Biochemist: The target is a polyketide cyclase from Actinomycetes: MIEVQEHGELGAPAPRVWGLVADFGGFVEMLVASRNGEVTTHGSGVGMTRTVDVDGERLVERLDEVDEERWRTRYSMIVTGPLPIADYQATITLNPLRHDRCRLDWAGSFVPDGATEDDAAAAVRAVYVEGIALMRQRFGG
The starting nanobody, numbered sequentially along its chain, is: QVQLQESGGGLVQAGGSLRLSCAASGSSIAFAYLGWYRQAPGKQREFVAISKGDETEYAGSVKGRFTISRDNAKNTVYLQMNSLEPEDTAVYYCNVRGIFQEYWGQGTQVTVSA

The predicted pose of the binder on its target:
Amino acid sequence: MIEVQEHGELGAPAPRVWGLVADFGGFVEMLVASRNGEVTTHGSGVGMTRTVDVDGERLVERLDEVDEERWRTRYSMIVTGPLPIADYQATITLNPLRHDRCRLDWAGSFVPDGATEDDAAAAVRAVYVEGIALMRQRFGG
Amino acid sequence: QVQLQESGGGLVQAGGSLRLSCAASGSSIAFAYLGWYRQAPGKQREFVAISKGDETEYAGSVKGRFTISRDNAKNTVYLQMNSLEPEDTAVYYCNVRGIFQEYWGQGTQVTVSA
């Protein structure tokens, strides 16, 4: 079981960032916008899924937990996309720093599938680094 | 942010070889789609080669002559160009497709003389 963590400081308060992070479809829709990615959702709240399609590469993720008090979500992949991994789970947590800033922590656990542990970890880390960079563009940092 | 820098272009006689490099910084290119495109003067940018994981694909005009490869430790993608022809003359661009964003290099000129 491999674990990867990344973080970034954002120039917006946690509740404002949470409005996007807790929007299970809208969060990823923002992240894939420049790739003309399509996101569809099924259901609402815990147990809902999002289907993400970028350039014909499709994945499906399920929302497993939402903690409004801690600003934390947990989700998992049901249909693995192009990454060389299996048994993927992830958590996004917002930690308030000041009334107008917060820290986003993105952590995942998985096993490699069709790659070495180092290559699988590097692939997932690249996704988190890229997503955090987009969040910093959206909210400042 | 990911930044890409191509190198290895130049002037070569027909039948010769060149190896292009594209060094990436700012993030790992492991399991990203890595590609090479080219643009001749007055023409549209066209696909040359793409690599994703173990899979590669080439434009028909370069298949068998060009080889895309990557070195994840050096965070670099390569294009080996053999049996070059004058119609291969173009600016060659490196392309990296991350999960959420797409990145392009500045390009490197390849000129093949008859």
């Amino acid at each position: 079981m491999i674990e990867v963590q990344e973080h970034g400081e954002l120039g917006a308060p946690a509740p404002r960032v949470w409005g996007l992070v807790a929007d299970f479809g809208g969060f990823v829709e923002m992240l894939v916008a420049s790739r003309n990615g399509e996101v569809t959702t099924h259901g609402s709240g815990v147990g809902m899924t999002r289907t993400v399609d970028v350039d014909g590469e499709r994945l499906v993720e399920r929302l497993d937990e939402v903690d409004e008090e801690r600003w934390r979500t947990r989700y998992s992949m049901i249909v693995t996309g192009p990454l060389p991994i299996a048994d993927y789970q992830a958590t996004i947590t917002l930690n308030p720093l000041r009334h107008d800033r917060c820290r986003l922590d993105w952590a995942g656990s998985f096993v490699p599938d069709g790659a070495t542990e180092d290559d699988a970890a590097a692939a997932v880390r690249a996704v988190y680094v890229e997503g955090i960079a987009l969040m910093r563009q959206r909210f400042g940092g | 942010q990911v930044q890409l820098q191509e190198s290895g272009g130049g002037l070569v006689q027909a039948g010769g070889s060149l190896r292009l490099s594209c060094a990436a910084s700012g993030s790992s290119i492991a399991f990203a789609y890595l590609g090479w495109y080219r643009q001749a003067p007055g023409k549209q940018r066209e696909f040359v080669a793409i690599s994703k994981g173990d899979e590669t694909e080439y434009a028909g005009s370069v298949k068998g002559r060009f080889t895309i490869s990557r070195d994840n430790a050096k965070n670099t993608v390569y294009l080996q160009m053999n049996s070059l022809e004058p119609e291969d003359t173009a600016v060659y661009y490196c392309n990296v497709r991350g999960i959420f964003q797409e990145y392009w290099g500045q390009g490197t000129q390849v000129t093949v003389s008859a």

Structural biologist: The structures and binding effects here are all computed, and only experiments could confirm them.

Biochemist: What does R97S do in the binder's CDR3?

Structural biologist: Computed binding goes down. R97 forms a salt bridge with target D55, despite lying near the positive target R35. Serine loses that bridge and only grazes R35, while binder E102 now sits against R35 and near the like-charged D55. The bridge seems to outweigh any repulsion between the arginines, and R97 stays.

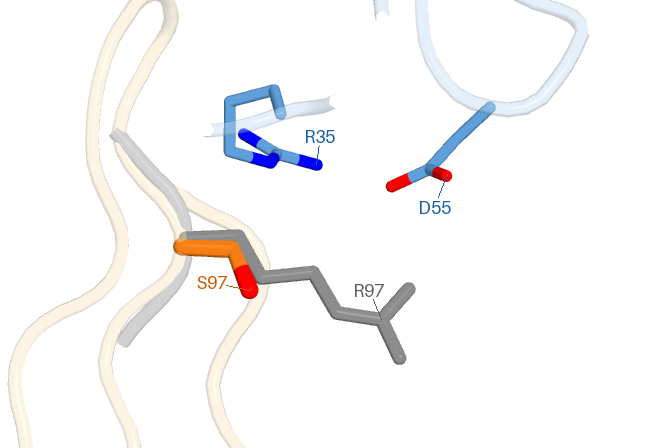
R97S beside target R35 and D55, with the old side chain gray, the new one orange and target residues blue. Dashes in these pictures mark polar contacts in a single prediction; the discussion ignores those that don't recur across predictions.

Biochemist: And Y33T, in CDR1?

Structural biologist: It scores about level with the starting design. Y33 hydrogen-bonds to target E57, whereas threonine finds no lasting partner. That bond appears dispensable, perhaps because water can satisfy both groups. Tyrosine is retained.

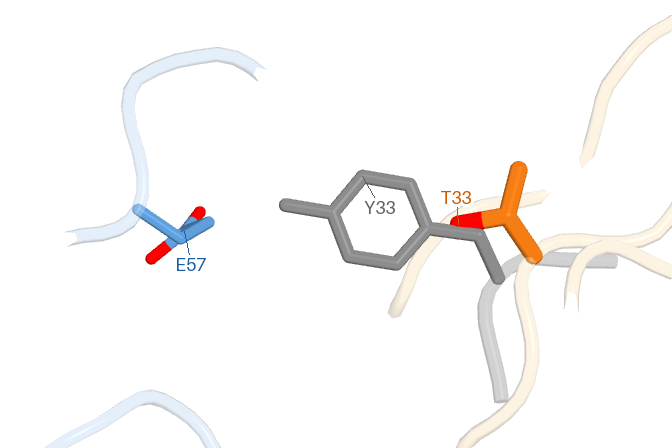
Y33T with target E57.

Biochemist: How does Q101H fare in CDR3?

Structural biologist: It is inferior by the score. Q101 lies against target E130 and L134 and has a backbone hydrogen bond with E130. Histidine merely brushes target S34, R35 and E130, so its stiff ring probably fits this surface poorly. The mutant is dropped.

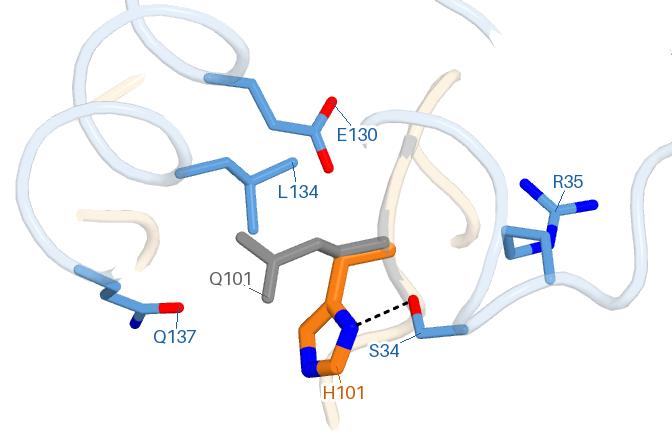
Q101H among target S34, R35, E130, L134 and Q137.

Biochemist: What about Q101M?

Structural biologist: That is a predicted gain, and it becomes the best design so far. Methionine keeps the backbone bond to target E130 and the packing against E130 and L134, so the contacts alone don't explain the difference. A flexible, nonpolar chain may suit the leucine better than an amide does.

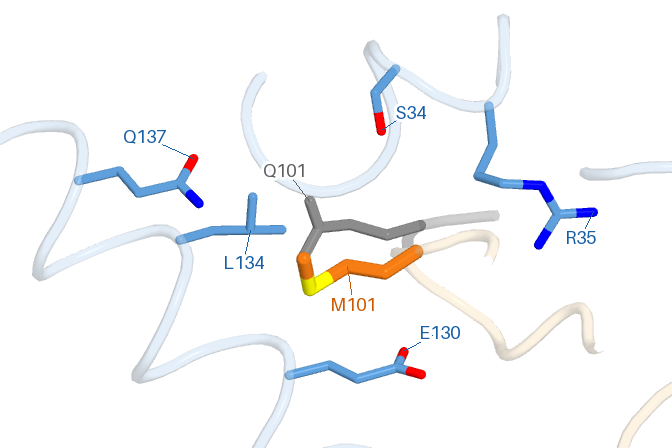
Q101M among target S34, R35, E130, L134 and Q137.

Biochemist: With M101 in place, what does R97G do?

Structural biologist: It scores far below the best design so far. Glycine gives up the salt bridge to target D55 and nearly all contact with R35, and binder Y33 loses its bond to target E57. Added backbone freedom may also loosen the loop.

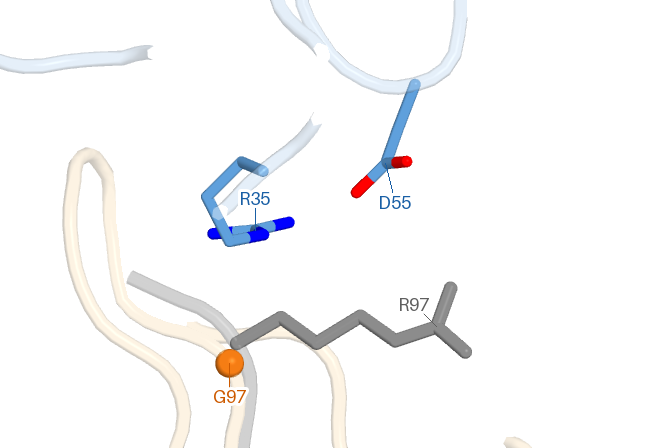
R97G with target R35 and D55.

Biochemist: And I99V, further along CDR3?

Structural biologist: It is predicted to destabilize the complex. Valine keeps isoleucine's packing against target V127 and backbone bond to E130, adding contact with A126 and a backbone bond to R35. In CDR1, however, S28, F31 and Y33 lose contacts with target A122, A115 and E57, respectively. Removing one carbon may change how the neighbouring loop sits. I99 stays.

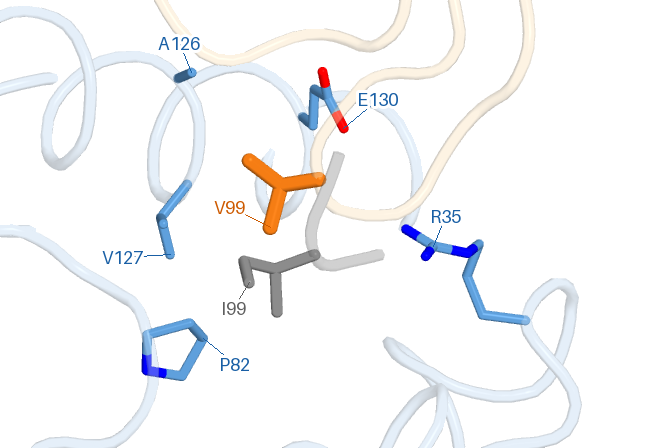
I99V among target R35, P82, A126, V127 and E130.

Biochemist: What happens next door with F100Q?

Structural biologist: There is a large predicted loss. F100 nestles among target L31, V32, V127, E130, G131 and L134, with backbone bonds to S34 and E130. The mutant cannot be placed reliably on the target, so its contacts are unknown. The ring likely anchors the binder in a mostly hydrophobic pocket that a polar amide fills poorly.

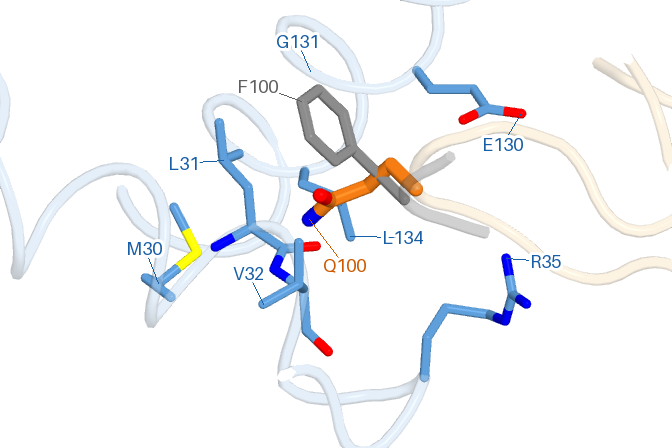
F100Q overlaid on the earlier design's pose, near target L31, V32, E130 and L134.

Biochemist: How does M101R compare?

Structural biologist: It scores below the methionine version. Arginine still touches target L134 and hydrogen-bonds to Q137, but loses both the packing and the backbone bond with E130. Binder R97 and Y103 also stop packing against target R35 and E130, respectively. A nearby glutamate evidently does not guarantee arginine a salt bridge. M101 remains.

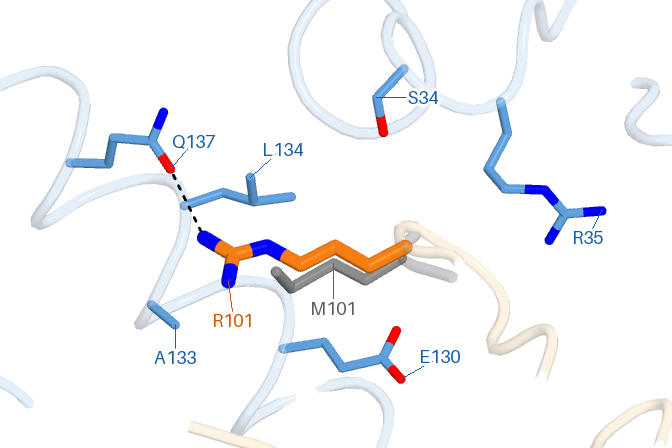
M101R near target E130, A133, L134 and Q137.

Biochemist: And G98R, in the same loop?

Structural biologist: Computed binding goes up, and the substitution is carried forward. Arginine keeps glycine's backbone bond to target R35, lies against A126 and E130, and forms a salt bridge with E130, plausibly the main benefit. Its neighbours rearrange: binder I99 trades target V127 for L59, binder F100 reaches target W106, and both lose their backbone bonds to E130. Binder N72 also gains a hydrogen bond to target D119.

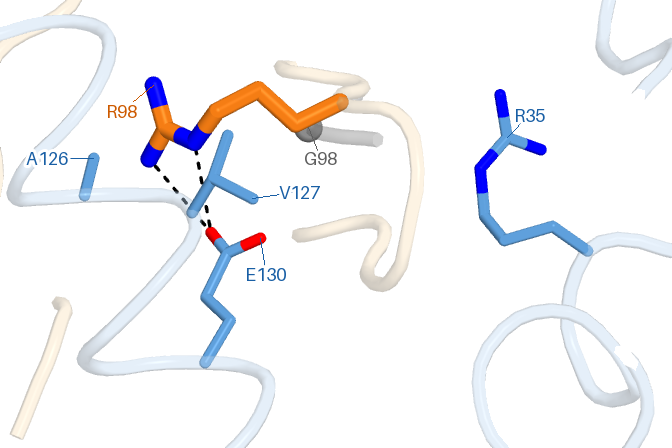
G98R with target R35, A126, V127 and E130.

Biochemist: What does Y103R do at the end of CDR3?

Structural biologist: It is inferior by the score to the best design so far. Y103 rests against target E130 and hydrogen-bonds to it. Arginine holds no persistent contact, although binder I99 regains target V127. With binder R98 already paired to E130, another positive charge may offer less than the ring does.

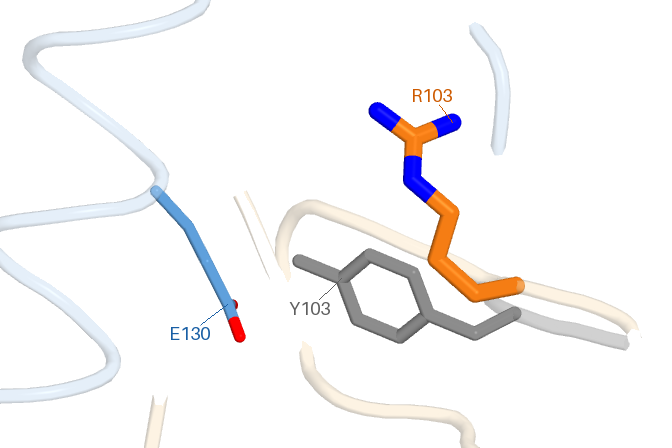
Y103R with target E130.

Biochemist: What about R98D?

Structural biologist: Computed binding falls sharply. Aspartate retains the backbone bond to target R35 but loses the packing on A126 and E130 and the salt bridge, and E130 may repel it. The binder shifts: its S28 and F31 pick up target D119 and G114, respectively, but its F100 loses target W106 and E130, and its N72 loses D119.

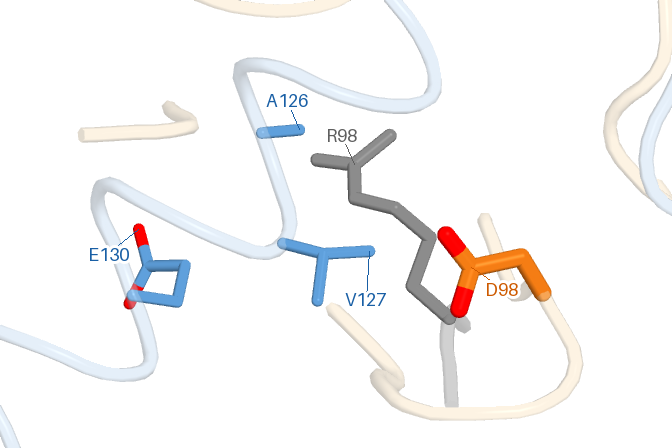
R98D with target A126, V127 and E130.

Biochemist: Back in CDR1, how does A30N do?

Structural biologist: The score is essentially unchanged, so alanine stays. A30 touches target D119; asparagine hydrogen-bonds to it instead, while binder N72 loses its own bond to D119. One bond seems simply to replace another.

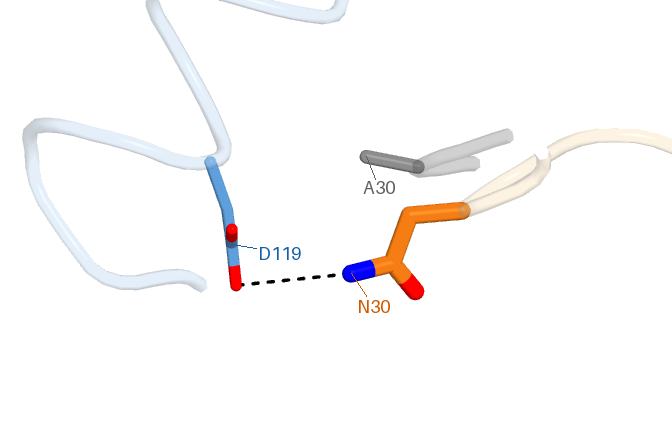
A30N with target D119.

Biochemist: And R97Y?

Structural biologist: That is a predicted loss. Tyrosine still leans on target R35 and removes the like-charge pairing, but offers target D55 a hydrogen bond in place of a salt bridge. Together with serine and glycine, this suggests that the positive charge matters at binder position 97.

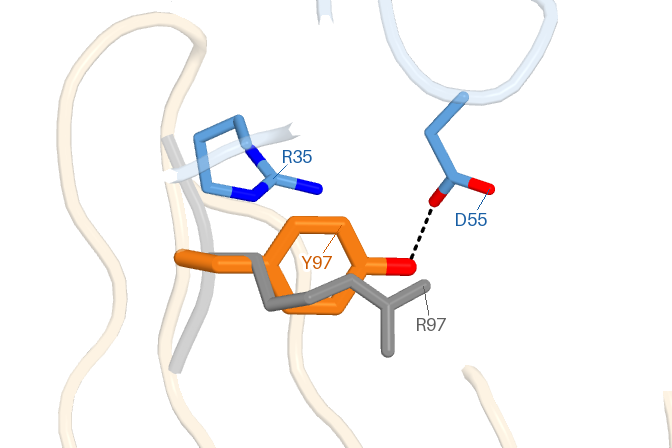
R97Y with target R35 and D55.

Biochemist: What comes of combining A30K/Y33T/M101G?

Structural biologist: The mutant roughly ties with the best design so far and is not adopted. K30 adds a salt bridge to target D119. T33 gives up target E57, while K52 in the binder's CDR2 bridges to E57 and bonds to the backbone of target D55. G101 exchanges packing on target E130 and L134 for a backbone bond to E130, and binder N72 releases D119. Gains and losses may cancel, but their shares cannot be separated.

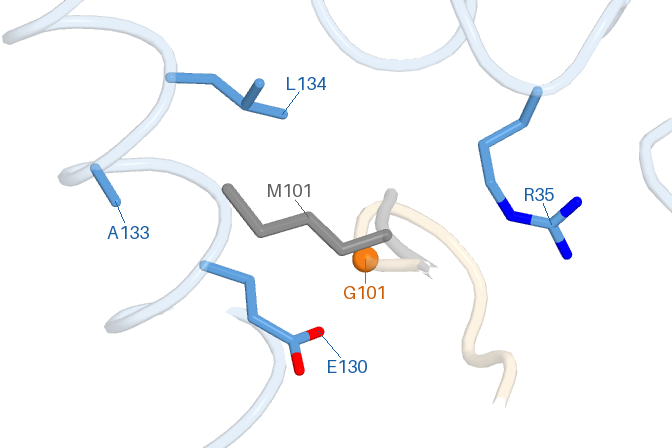
M101G with target R35, E130, A133 and L134.

Biochemist: How does R98N turn out?

Structural biologist: It is predicted to destabilize the complex greatly. Of arginine's contacts, only the backbone bond to target R35 survives. The pose moves, bringing binder I99 against target V52, V54 and E57, while binder F100 loses target W106 and E130 and binder N72 loses target D119. Since asparagine is neutral, repulsion cannot account for both this and R98D. Both short polar side chains probably fit badly where arginine can reach E130.

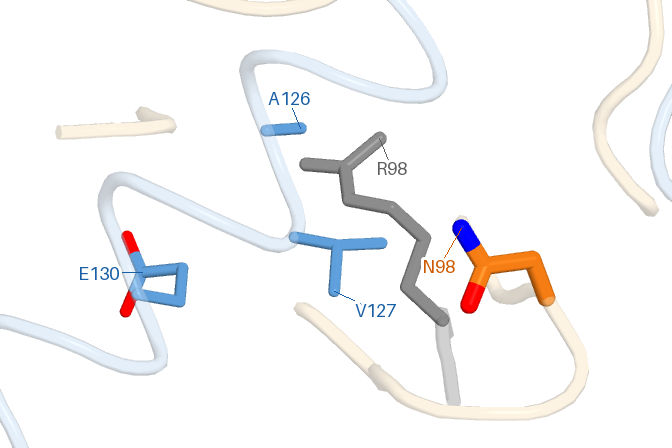
R98N with target A126, V127 and E130.

Biochemist: And S28R/A30R/Y33T, all in CDR1?

Structural biologist: It is superior by the score and becomes the best design so far. Where S28 only skims target A122, R28 packs against it and forms salt bridges with target D118 and D119. R30 keeps alanine's contact with D119 and adds a bridge. T33 leaves target E57, and binder K52 settles against E57 and bonds to the backbone of target D55. Binder N72 loses its bond to D119, and binder R98 stops packing on target E130 but keeps its bridge. Charge pairing plausibly drives the gain, since Y33T alone makes little difference in the starting design, but neither arginine is tested separately.

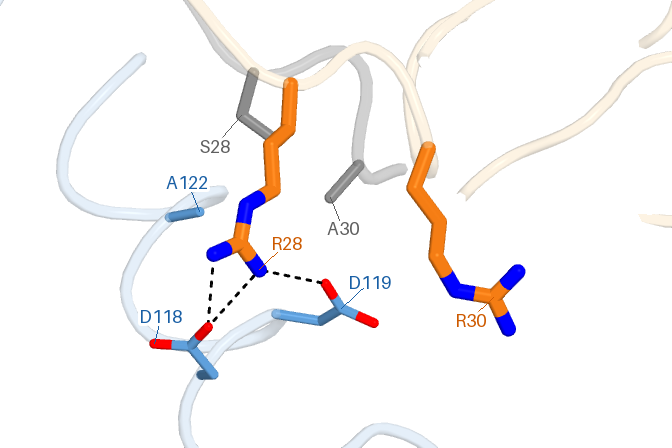
S28R/A30R with target D118, D119 and A122.

Biochemist: Which design is best overall?

Structural biologist: The one carrying S28R/A30R/Y33T/G98R/Q101M. It scores far above the start, and its interface is predicted with confidence. Its sequence is: QVQLQESGGGLVQAGGSLRLSCAASGSRIRFATLGWYRQAPGKQREFVAISKGDETEYAGSVKGRFTISRDNAKNTVYLQMNSLEPEDTAVYYCNVRRIFMEYWGQGTQVTVSA

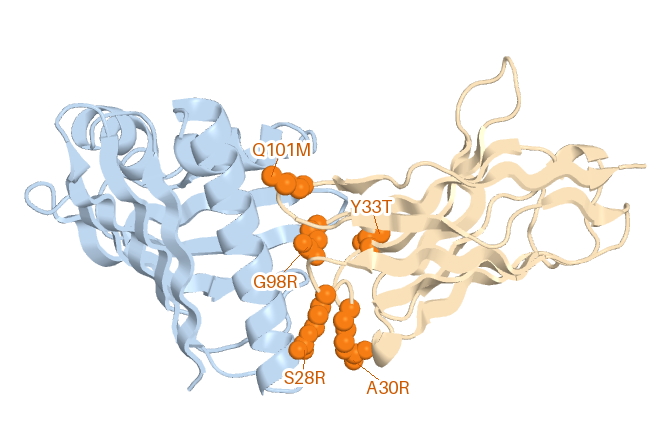
The final complex, with the target pale blue, the binder pale orange and side chains that differ from the start as orange spheres.

Biochemist: So what does this target want from a binder?

Structural biologist: The predictions favor a hydrophobic anchor flanked by well-placed positive charges. In CDR3, that means aromatic F100 in the pocket around target L31, V32, V127 and L134, isoleucine rather than valine at 99, flexible, nonpolar methionine at 101, and tyrosine at 103 against target E130. Binder R97 and R98 pair with target D55 and E130, respectively. In CDR1, arginines at 28 and 30, favored in combination with T33, meet the acidic target D118 and D119, while binder K52 pairs with target E57.

They disfavor a polar amide at binder position 100, short polar residues at 98, loss of the charge at 97, and histidine at 101. Arginine also lowers computed binding at 101 and 103, so added positive charge seems to pay only where it reaches an acidic partner.